# Shaping a nanobody against an acyl carrier protein

A lone tyrosine sits at one edge of a greasy patch on an acyl carrier protein from Cytobacillus, offering both an aromatic face and a chance to form hydrogen bonds. That patch is the site for our binder, a 121-residue nanobody.

Target sequence: MDKKCISKKIDAVIKKELNLNDDFVLNHENNFVETLGLDSLMLVNLLVAFENDPLLQLNIAGLTYEDLENINTLTDYVLNQSKRS

Starting nanobody: QVQLQESGGGLVQPGGSLRLSCAASGRTSGIIYASWFRQAPGKEREFVATAFWSSELTFYADSVQGRFTVSRDNAKNTVYLQMNSLKPEDTAVYYCAIRRRLSSGRLYYYWGQGTQVTVSS

Folding the sequences together gives this model.
């Protein structure tokens, strides 16, 4: 529904998959791959976790590298992925 | 059940190129991505590359970035690994793996038997 709900869920999924505490602070404007030191396999597993999450239901088919820049860009993608013009 | 058949391995000189193929047959619906892994003697299996089935996203291990290219042909249910600028440290058995989502929602890996790549002068 709104951006805050989606971004909080993305943040939570990232923390769960990486075994980070809930109070760990992620700046949603920073590149989370670089900030967290993710290797490519970790990123692949994270994308599948986003796809499996009932709220997010990430549609990998339309996803681009630019959408993965940071949590905010990924939030915008998720917000728009089911929209029809 | 999914069966994976790798091919294209062999002996090549340093600096050479090889192209690996992995053909999937059987129940191929629900494929999320295909990956390549490799295992050198006495070492743990390591990730090489992934191609997502429904997007153009690809991901690589740092050790092969810029030298290897993963691609897929969905019509043939086949994933490829183009390996350029090969080095002796690339010598390994290369395995294809496919991650598939079943109708239950469960995720499963399917593994091929591997193809040997040897880089030696």
């Amino acid at each position: 529904m709104d951006k805050k709900c989606i971004s909080k869920k993305i943040d939570a999924v990232i923390k769960k998959e990486l075994n980070l505490n809930d109070d760990f602070v992620l700046n949603h404007e920073n590149n989370f791959v670089e900030t967290l030191g993710l290797d490519s396999l970790m990123l692949v597993n994270l994308l599948v976790a986003f796809e499996n999450d009932p709220l997010l239901q990430l549609n990998i088919a339309g996803l681009t590298y630019e959408d993965l820049e940071n949590i905010n860009t990924l939030t915008d993608y998720v917000l728009n992925q089911s929209k029809r013009s | 059940q999914v069966q994976l058949q790798e091919s294209g391995g062999g002996l090549v000189q340093p600096g050479g190129s090889l192209r690996l193929s992995c053909a999937a047959s059987g129940r191929t619906s629900g494929i999320i991505y295909a990956s390549w892994f490799r295992q050198a003697p006495g070492k743990e299996r390591e990730f090489v590359a992934t191609a997502f089935w429904s997007s153009e996203l690809t991901f690589y291990a740092d050790s092969v970035q810029g030298r290897f290219t993963v691609s897929r042909d969905n019509a043939k249910n086949t994933v490829y690994l183009q390996m350029n600028s090969l080095k002796p440290e690339d010598t390994a058995v290369y395995y294809c793996a496919i991650r598939r989502r079943l109708s239950s929602g469960r995720l499963y890996y399917y593994w091929g038997q591997g193809t040997q790549v040897t880089v030696s002068s």

Every structure and binding change here is computed, and none is measured. Residues are numbered sequentially along each chain, without an antibody numbering scheme.

The tyrosine is the target's Y65. Nearby, a helical stretch displays L43, V44, L47 and V48, with S40 and L41 at one end and the polar E51 and N52 at the other. In the starting model, the nanobody's CDR2 loop covers much of the patch, its framework meets S40 and L41, and CDR3 reaches the polar end. Each variant is built from the current lead, the best design so far, and compared with it.

## 1. F59->I + L107->F

The binder's F59, in CDR2, lies against the target's L43, V44, L47 and Y65, while L107, in CDR3, only brushes V48 and N52. Does F59->I + L107->F impair predicted binding?

Yes, severely. The model cannot place the nanobody with confidence. Isoleucine may fill the patch less well than a flat ring, but the two mutations cannot be separated here.

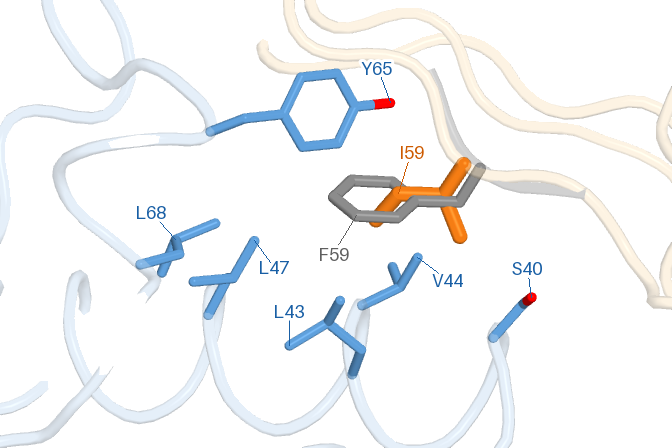
F59->I beside target L43, V44, L47 and Y65, with the old side chain in gray, the new one in orange and target residues in blue. Throughout, dashed lines are the polar contacts of just the one model drawn; some don't hold up in repeat predictions, and the text doesn't count them.

## 2. L107->E

The binder's L107 makes only glancing contact with the target's V48 and N52. Is L107->E a predicted gain, a loss or neutral?

A gain, and it becomes the current lead. E107 hydrogen-bonds to N52, and the binder's F52 and R99 settle against V48. Glutamate probably suits this polar edge because it can accept a bond from asparagine's amide, which leucine cannot.

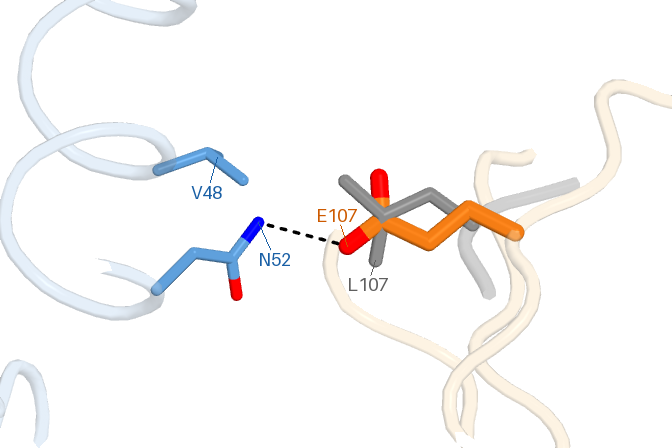
L107->E with target V48 and N52.

## 3. T58->N + E107->D

The binder's T58, in CDR2, hydrogen-bonds to the target's Y65 through backbone and side chain, and E107 bonds to N52. Does T58->N + E107->D help or harm modelled binding?

It harms it. N58 keeps only the backbone bond, D107 merely grazes V48 and N52, and the binder's R99 loses a hydrogen bond to the target's N45. Aspartate may be too short to reach N52, though either mutation could account for the drop.

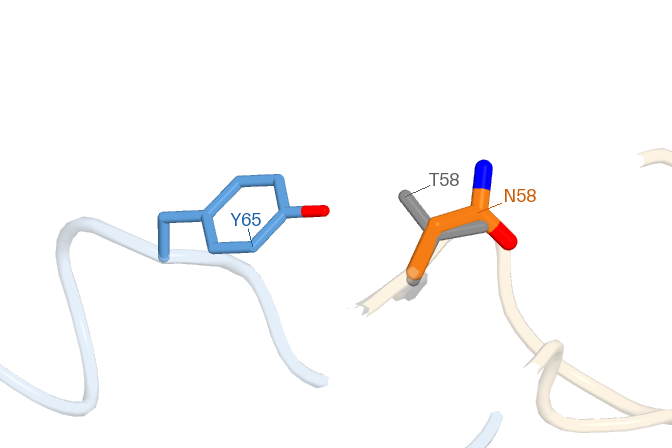
T58->N with target Y65.

## 4. L57->R + E107->Q

In CDR2, the binder's L57 rests on the target's L63, T64 and Y65, while E107 holds N52. Does L57->R + E107->Q raise predicted binding?

It doesn't; it lowers it sharply, and no reliable pose emerges. A charged arginine may sit badly in leucine's largely nonpolar spot, but E107 loses its charge at the same time, so the cause is uncertain.

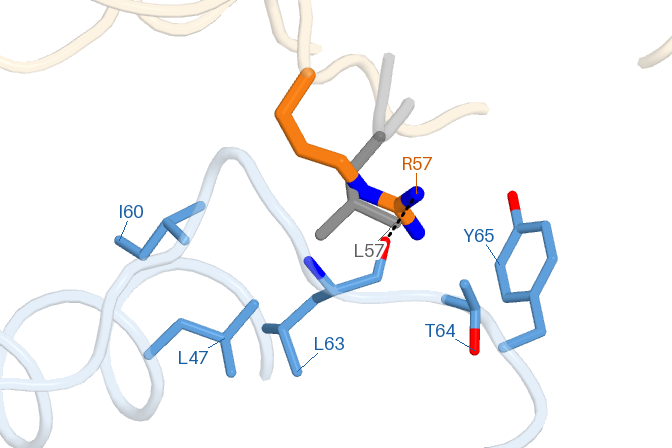
L57->R with target I60, L63, T64 and Y65.

## 5. F59->H

The binder's F59 spans the target's L43, V44, L47 and Y65. If F59->H were built, would we expect it to beat the current lead?

Probably not; it would fall far short. The model finds no convincing complex. Histidine keeps a flat ring, but a smaller and more polar one, which likely makes a poor partner for leucine and valine.

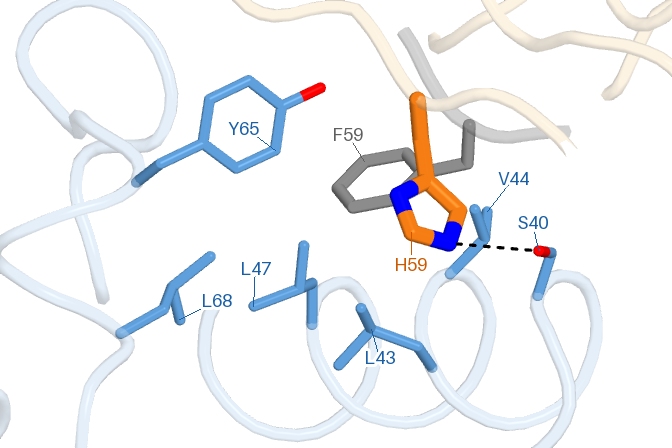
F59->H with target L43, V44, L47 and Y65.

## 6. L57->W

The binder's L57 leans on the target's L63, T64 and Y65. Does L57->W weaken modelled binding?

Yes. W57 keeps those neighbors, reaches I60 and L68, and hydrogen-bonds to the backbone of I60 and L63, while the binder's F59 picks up S40. But T58 next door loses its hydrogen bonds to Y65. The bulky ring may nudge CDR2 out of position, costing more than the added contacts repay.

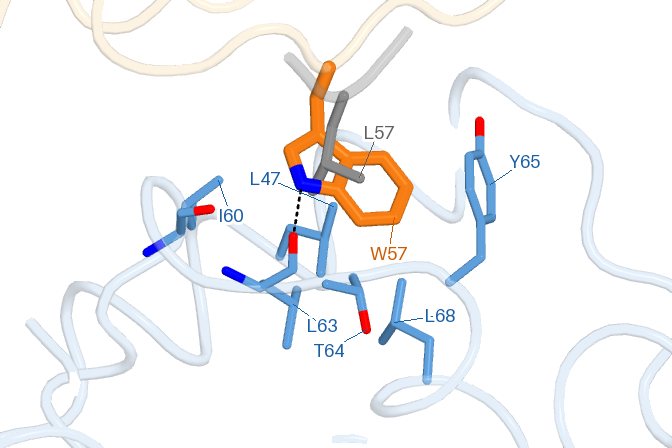
L57->W with target I60, L63, T64, Y65 and L68.

## 7. T50->M + S55->Y + R99->Y + R101->E

In the binder's CDR2, T50 touches the target's V44, and S55 touches I60 and A61. In CDR3, R99 bonds to N45 and lies along V48, while R101 forms a salt bridge with E51 and a hydrogen bond to N52. Do these four mutations add up to a predicted gain, a loss or no change?

A large loss, with no trustworthy pose. Placing glutamate opposite the target's E51 could turn attraction into repulsion, although any of the four may contribute.

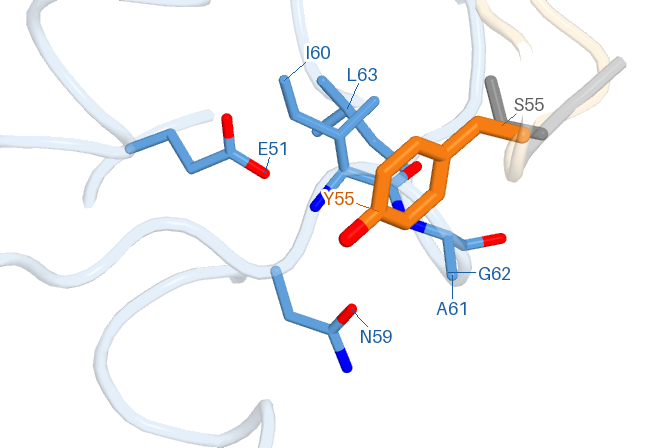
S55->Y, with the variant laid onto the earlier design's pose, near target I60, A61 and L63.

## 8. R101->T + E107->Y

The binder's R101 pairs with the target's E51 and shares N52 with E107. Is R101->T + E107->Y expected to help or hurt binding?

It hurts badly, leaving the model unsure where the nanobody sits. Threonine cannot make the salt bridge and tyrosine is a very different shape from glutamate, so CDR3 may lose its hold on the polar end.

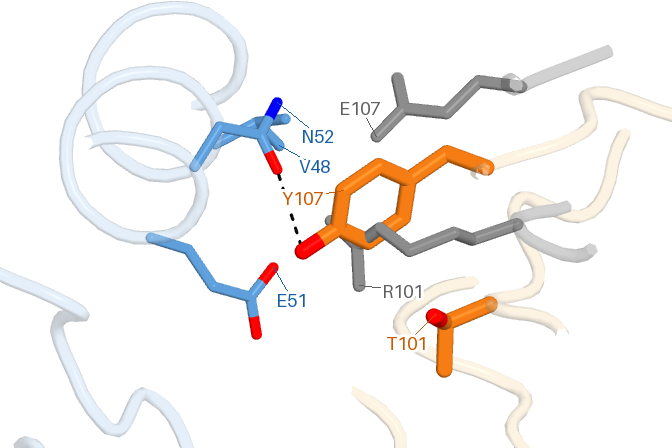
R101->T + E107->Y with target V48, E51 and N52.

## 9. R99->S

The binder's R99 hydrogen-bonds to the target's N45 and lies against V48. Does R99->S strengthen computed binding?

It doesn't; it weakens it greatly. S99 makes no lasting contact with the target. Arginine appears to do two jobs, covering valine with its long stem and bonding through its tip, and serine is too short for either.

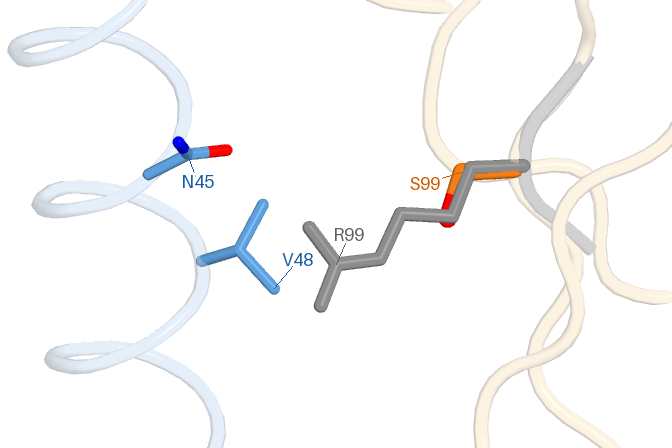
R99->S with target N45 and V48.

## 10. S54->R + E56->F

These CDR2 positions sit at the fringe, where the binder's S54 skims the target's A61 and E56 skims Y65. Would S54->R + E56->F be predicted to outdo the current lead?

Most likely, yes, and both mutations carry forward. R54 only brushes I60 and A61, F56 only brushes Y65, and the binder's L57 gains contact with I60. These contacts explain little. A more positive binder may suit this acidic target, or the loop may seat better.

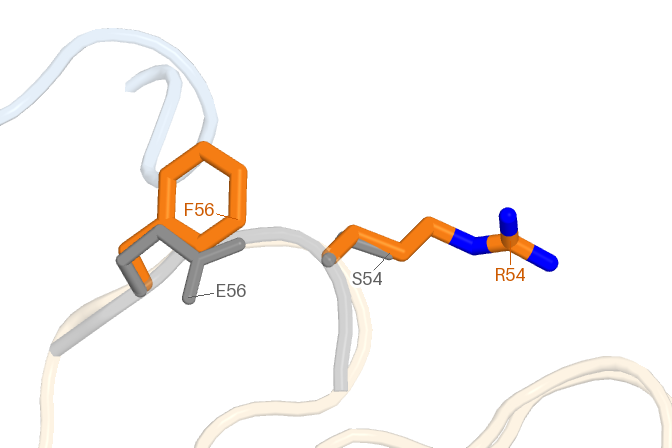
S54->R + E56->F, with no target residue close enough to be drawn.

## 11. T50->G

The binder's T50 sits against the target's V44. Does T50->G damage predicted binding?

Yes, heavily, and the pose becomes uncertain. Removing the side chain may leave a gap over V44, and glycine's flexibility could also loosen the base of CDR2.

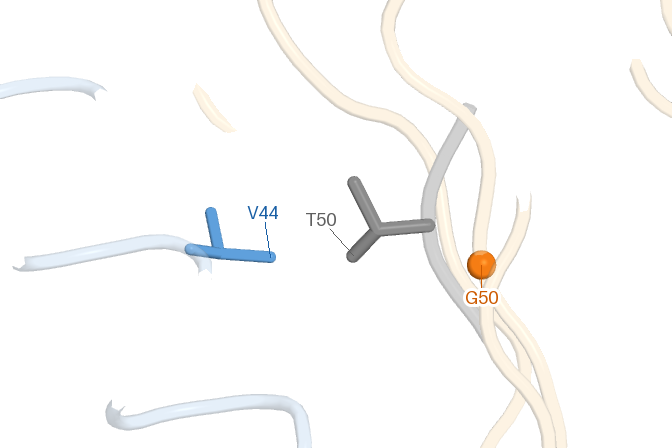
T50->G with target V44.

## 12. F59->S

The binder's F59 covers the target's L43, V44, L47 and Y65. Should F59->S count as a modelled gain, a loss or neutral?

A large loss, with no dependable placement on the target. Small, polar serine presumably leaves the patch uncovered. Together with the histidine result, this suggests that the position needs a sizeable nonpolar side chain.

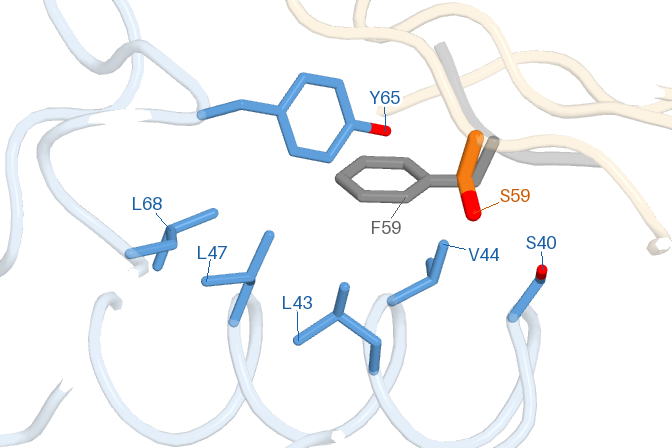
F59->S with target L43, V44, L47 and Y65.

## 13. S55->W + L57->V + F59->L + R99->Y

The binder's S55 meets the target's I60 and A61, and L57 meets I60, L63, T64 and Y65. F59 covers L43, V44, L47 and Y65, and R99 engages N45 and V48. Does this set help or harm predicted binding?

It harms it greatly, and the model settles on no clear pose. Leucine and valine preserve greasiness, so fit may matter too. But R99, already shown to be sensitive, is also replaced, and no single mutation can be blamed.

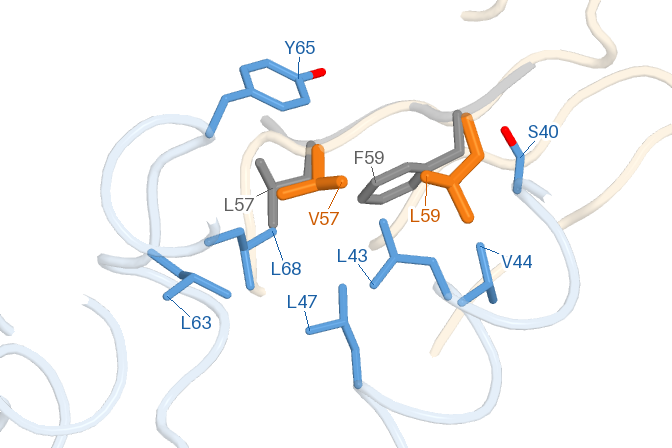
F59->L + L57->V, with the variant laid onto the earlier design's pose, beside target L43, V44, L47, L63 and Y65.

## 14. R101->L

The binder's R101 makes a salt bridge to the target's E51 and a hydrogen bond to N52. Does R101->L improve modelled binding?

It doesn't; binding drops steeply. L101 finds no stable contact, and the binder's Y33 loses a hydrogen bond to the target's N45. Leucine offers neither charge nor a hydrogen-bond donor, which is likely what this end of the helix needs.

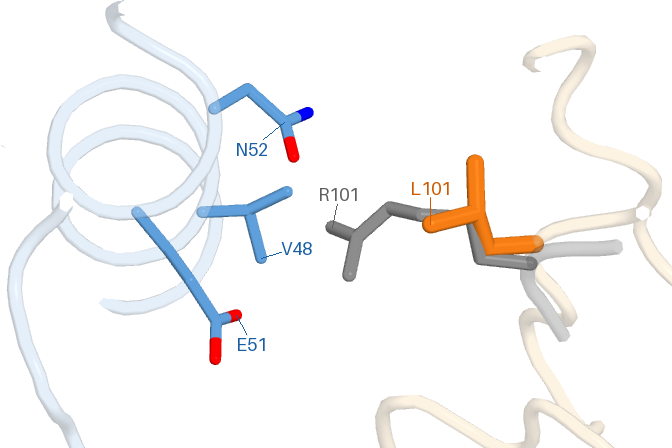
R101->L with target V48, E51 and N52.

## 15. Y33->T

In CDR1, the binder's Y33 lies over the target's V44 and V48 and bonds to N45. Would a Y33->T nanobody be expected to beat the current lead?

Probably not; they'd be about even, so the lead keeps Y33. T33 only grazes V44 and V48, and the bond to N45 is gone. Tyrosine's contacts seem dispensable, perhaps because the binder's F52 and R99 serve the same target residues.

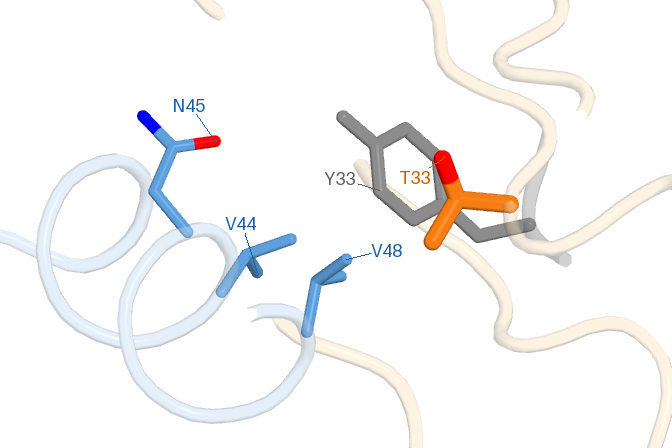
Y33->T with target V44, N45 and V48.

## 16. R99->G + E107->T

The binder's R99 engages the target's N45 and V48, and E107 bonds to N52. Does R99->G + E107->T impair computed binding?

Yes, greatly. G99 loses touch with the target, and T107 just skims V48 and N52. The binder's Y33 lets go of N45 and its F52 leaves V48, while a new salt bridge from R54 to the target's E51 fails to compensate. As with R99->S, lost reach is a plausible cause.

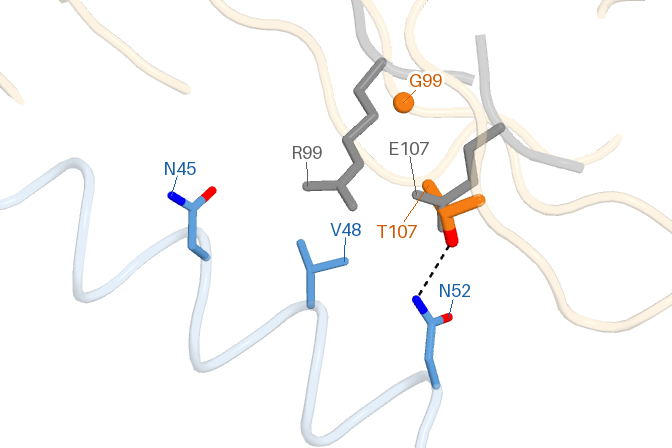
R99->G + E107->T with target N45, V48 and N52.

## 17. Y33->Q + F52->Y + R99->T + R101->H

The binder's Y33 and R99 both contact the target's N45 and V48, with Y33 also on V44. F52 lies against V44, L47, V48 and I60, and R101 holds E51 and N52. Is the predicted result a gain, a loss or neutral?

A large loss, and no credible pose is found. Replacing either arginine alone has already proved costly, so losing both could be enough. That tells us little about Q33 or Y52.

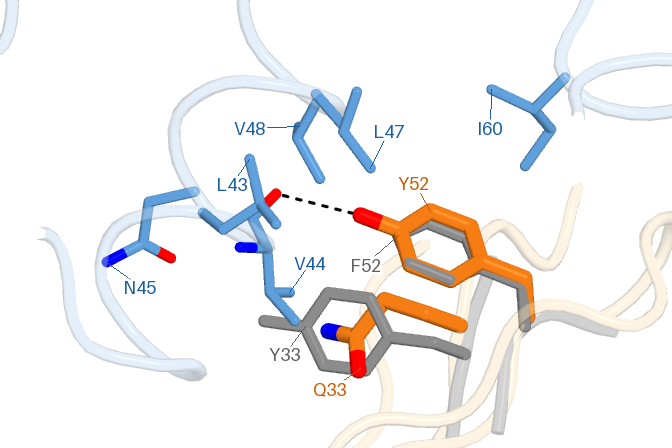
F52->Y + Y33->Q with target V44, N45, L47, V48 and I60.

## 18. Y33->H + A34->S + W53->T + S104->G

The binder's Y33 touches the target's V44, N45 and V48. A34 in CDR1, W53 in CDR2 and S104 in CDR3 have no consistent target contact. Do these mutations help or harm predicted binding?

They help, and all four join the lead. H33 retains contact only with V44, and the other three still make no lasting contact. The contacts don't explain the gain. Loop shape may be involved, but no one mutation can take the credit.

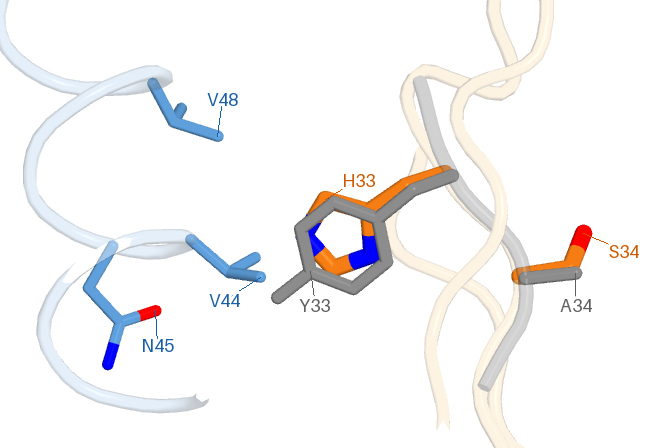
Y33->H + A34->S with target V44, N45 and V48.

## The best design

Variant 18 is the overall best, carrying Y33->H + A34->S + W53->T + S54->R + E56->F + S104->G + L107->E. It is predicted to bind far better than the starting nanobody, with a confidently modelled interface.

Final nanobody: QVQLQESGGGLVQPGGSLRLSCAASGRTSGIIHSSWFRQAPGKEREFVATAFTRSFLTFYADSVQGRFTVSRDNAKNTVYLQMNSLKPEDTAVYYCAIRRRLSGGREYYYWGQGTQVTVSS

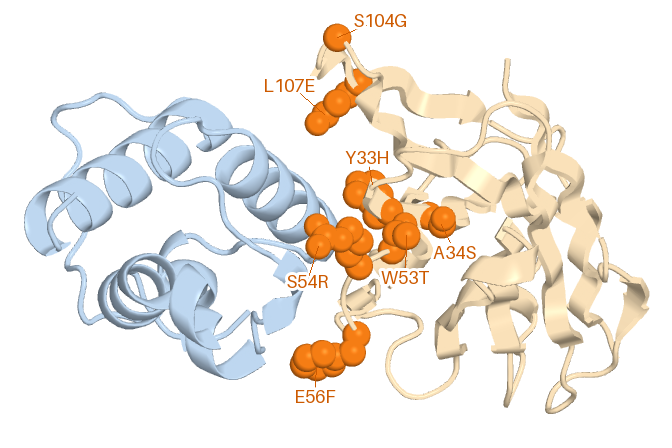
The whole final complex, with the target in pale blue, the binder in pale orange and side chains that differ from the start as orange spheres.

## What this target wants

Over the target's L43, V44, L47 and Y65, the predictions favor a large nonpolar ring at binder position 59, with T50 beside it on V44. F52 extends that cover to V48 and I60, though it is never varied alone. Near the target's L63 and T64, leucine at 57 does better than tryptophan, perhaps because it lets T58 keep its backbone bond to Y65. The framework's F37, F47 and Y60 meet the target's S40 and L41 in the final model but are untested.

Along the polar side of the helix, the predictions favor long, charged binder side chains: R99 for N45 and V48, R101 for E51 and N52, and E107 for N52. Position 33 is more forgiving, and the fringe of the loops leaves room for improvement, although the gains there come only from groups of mutations.

The changes to avoid, by these predictions, are a smaller polar residue at 59, glycine at 50, a very bulky ring at 57, and short or uncharged replacements for R99 and R101.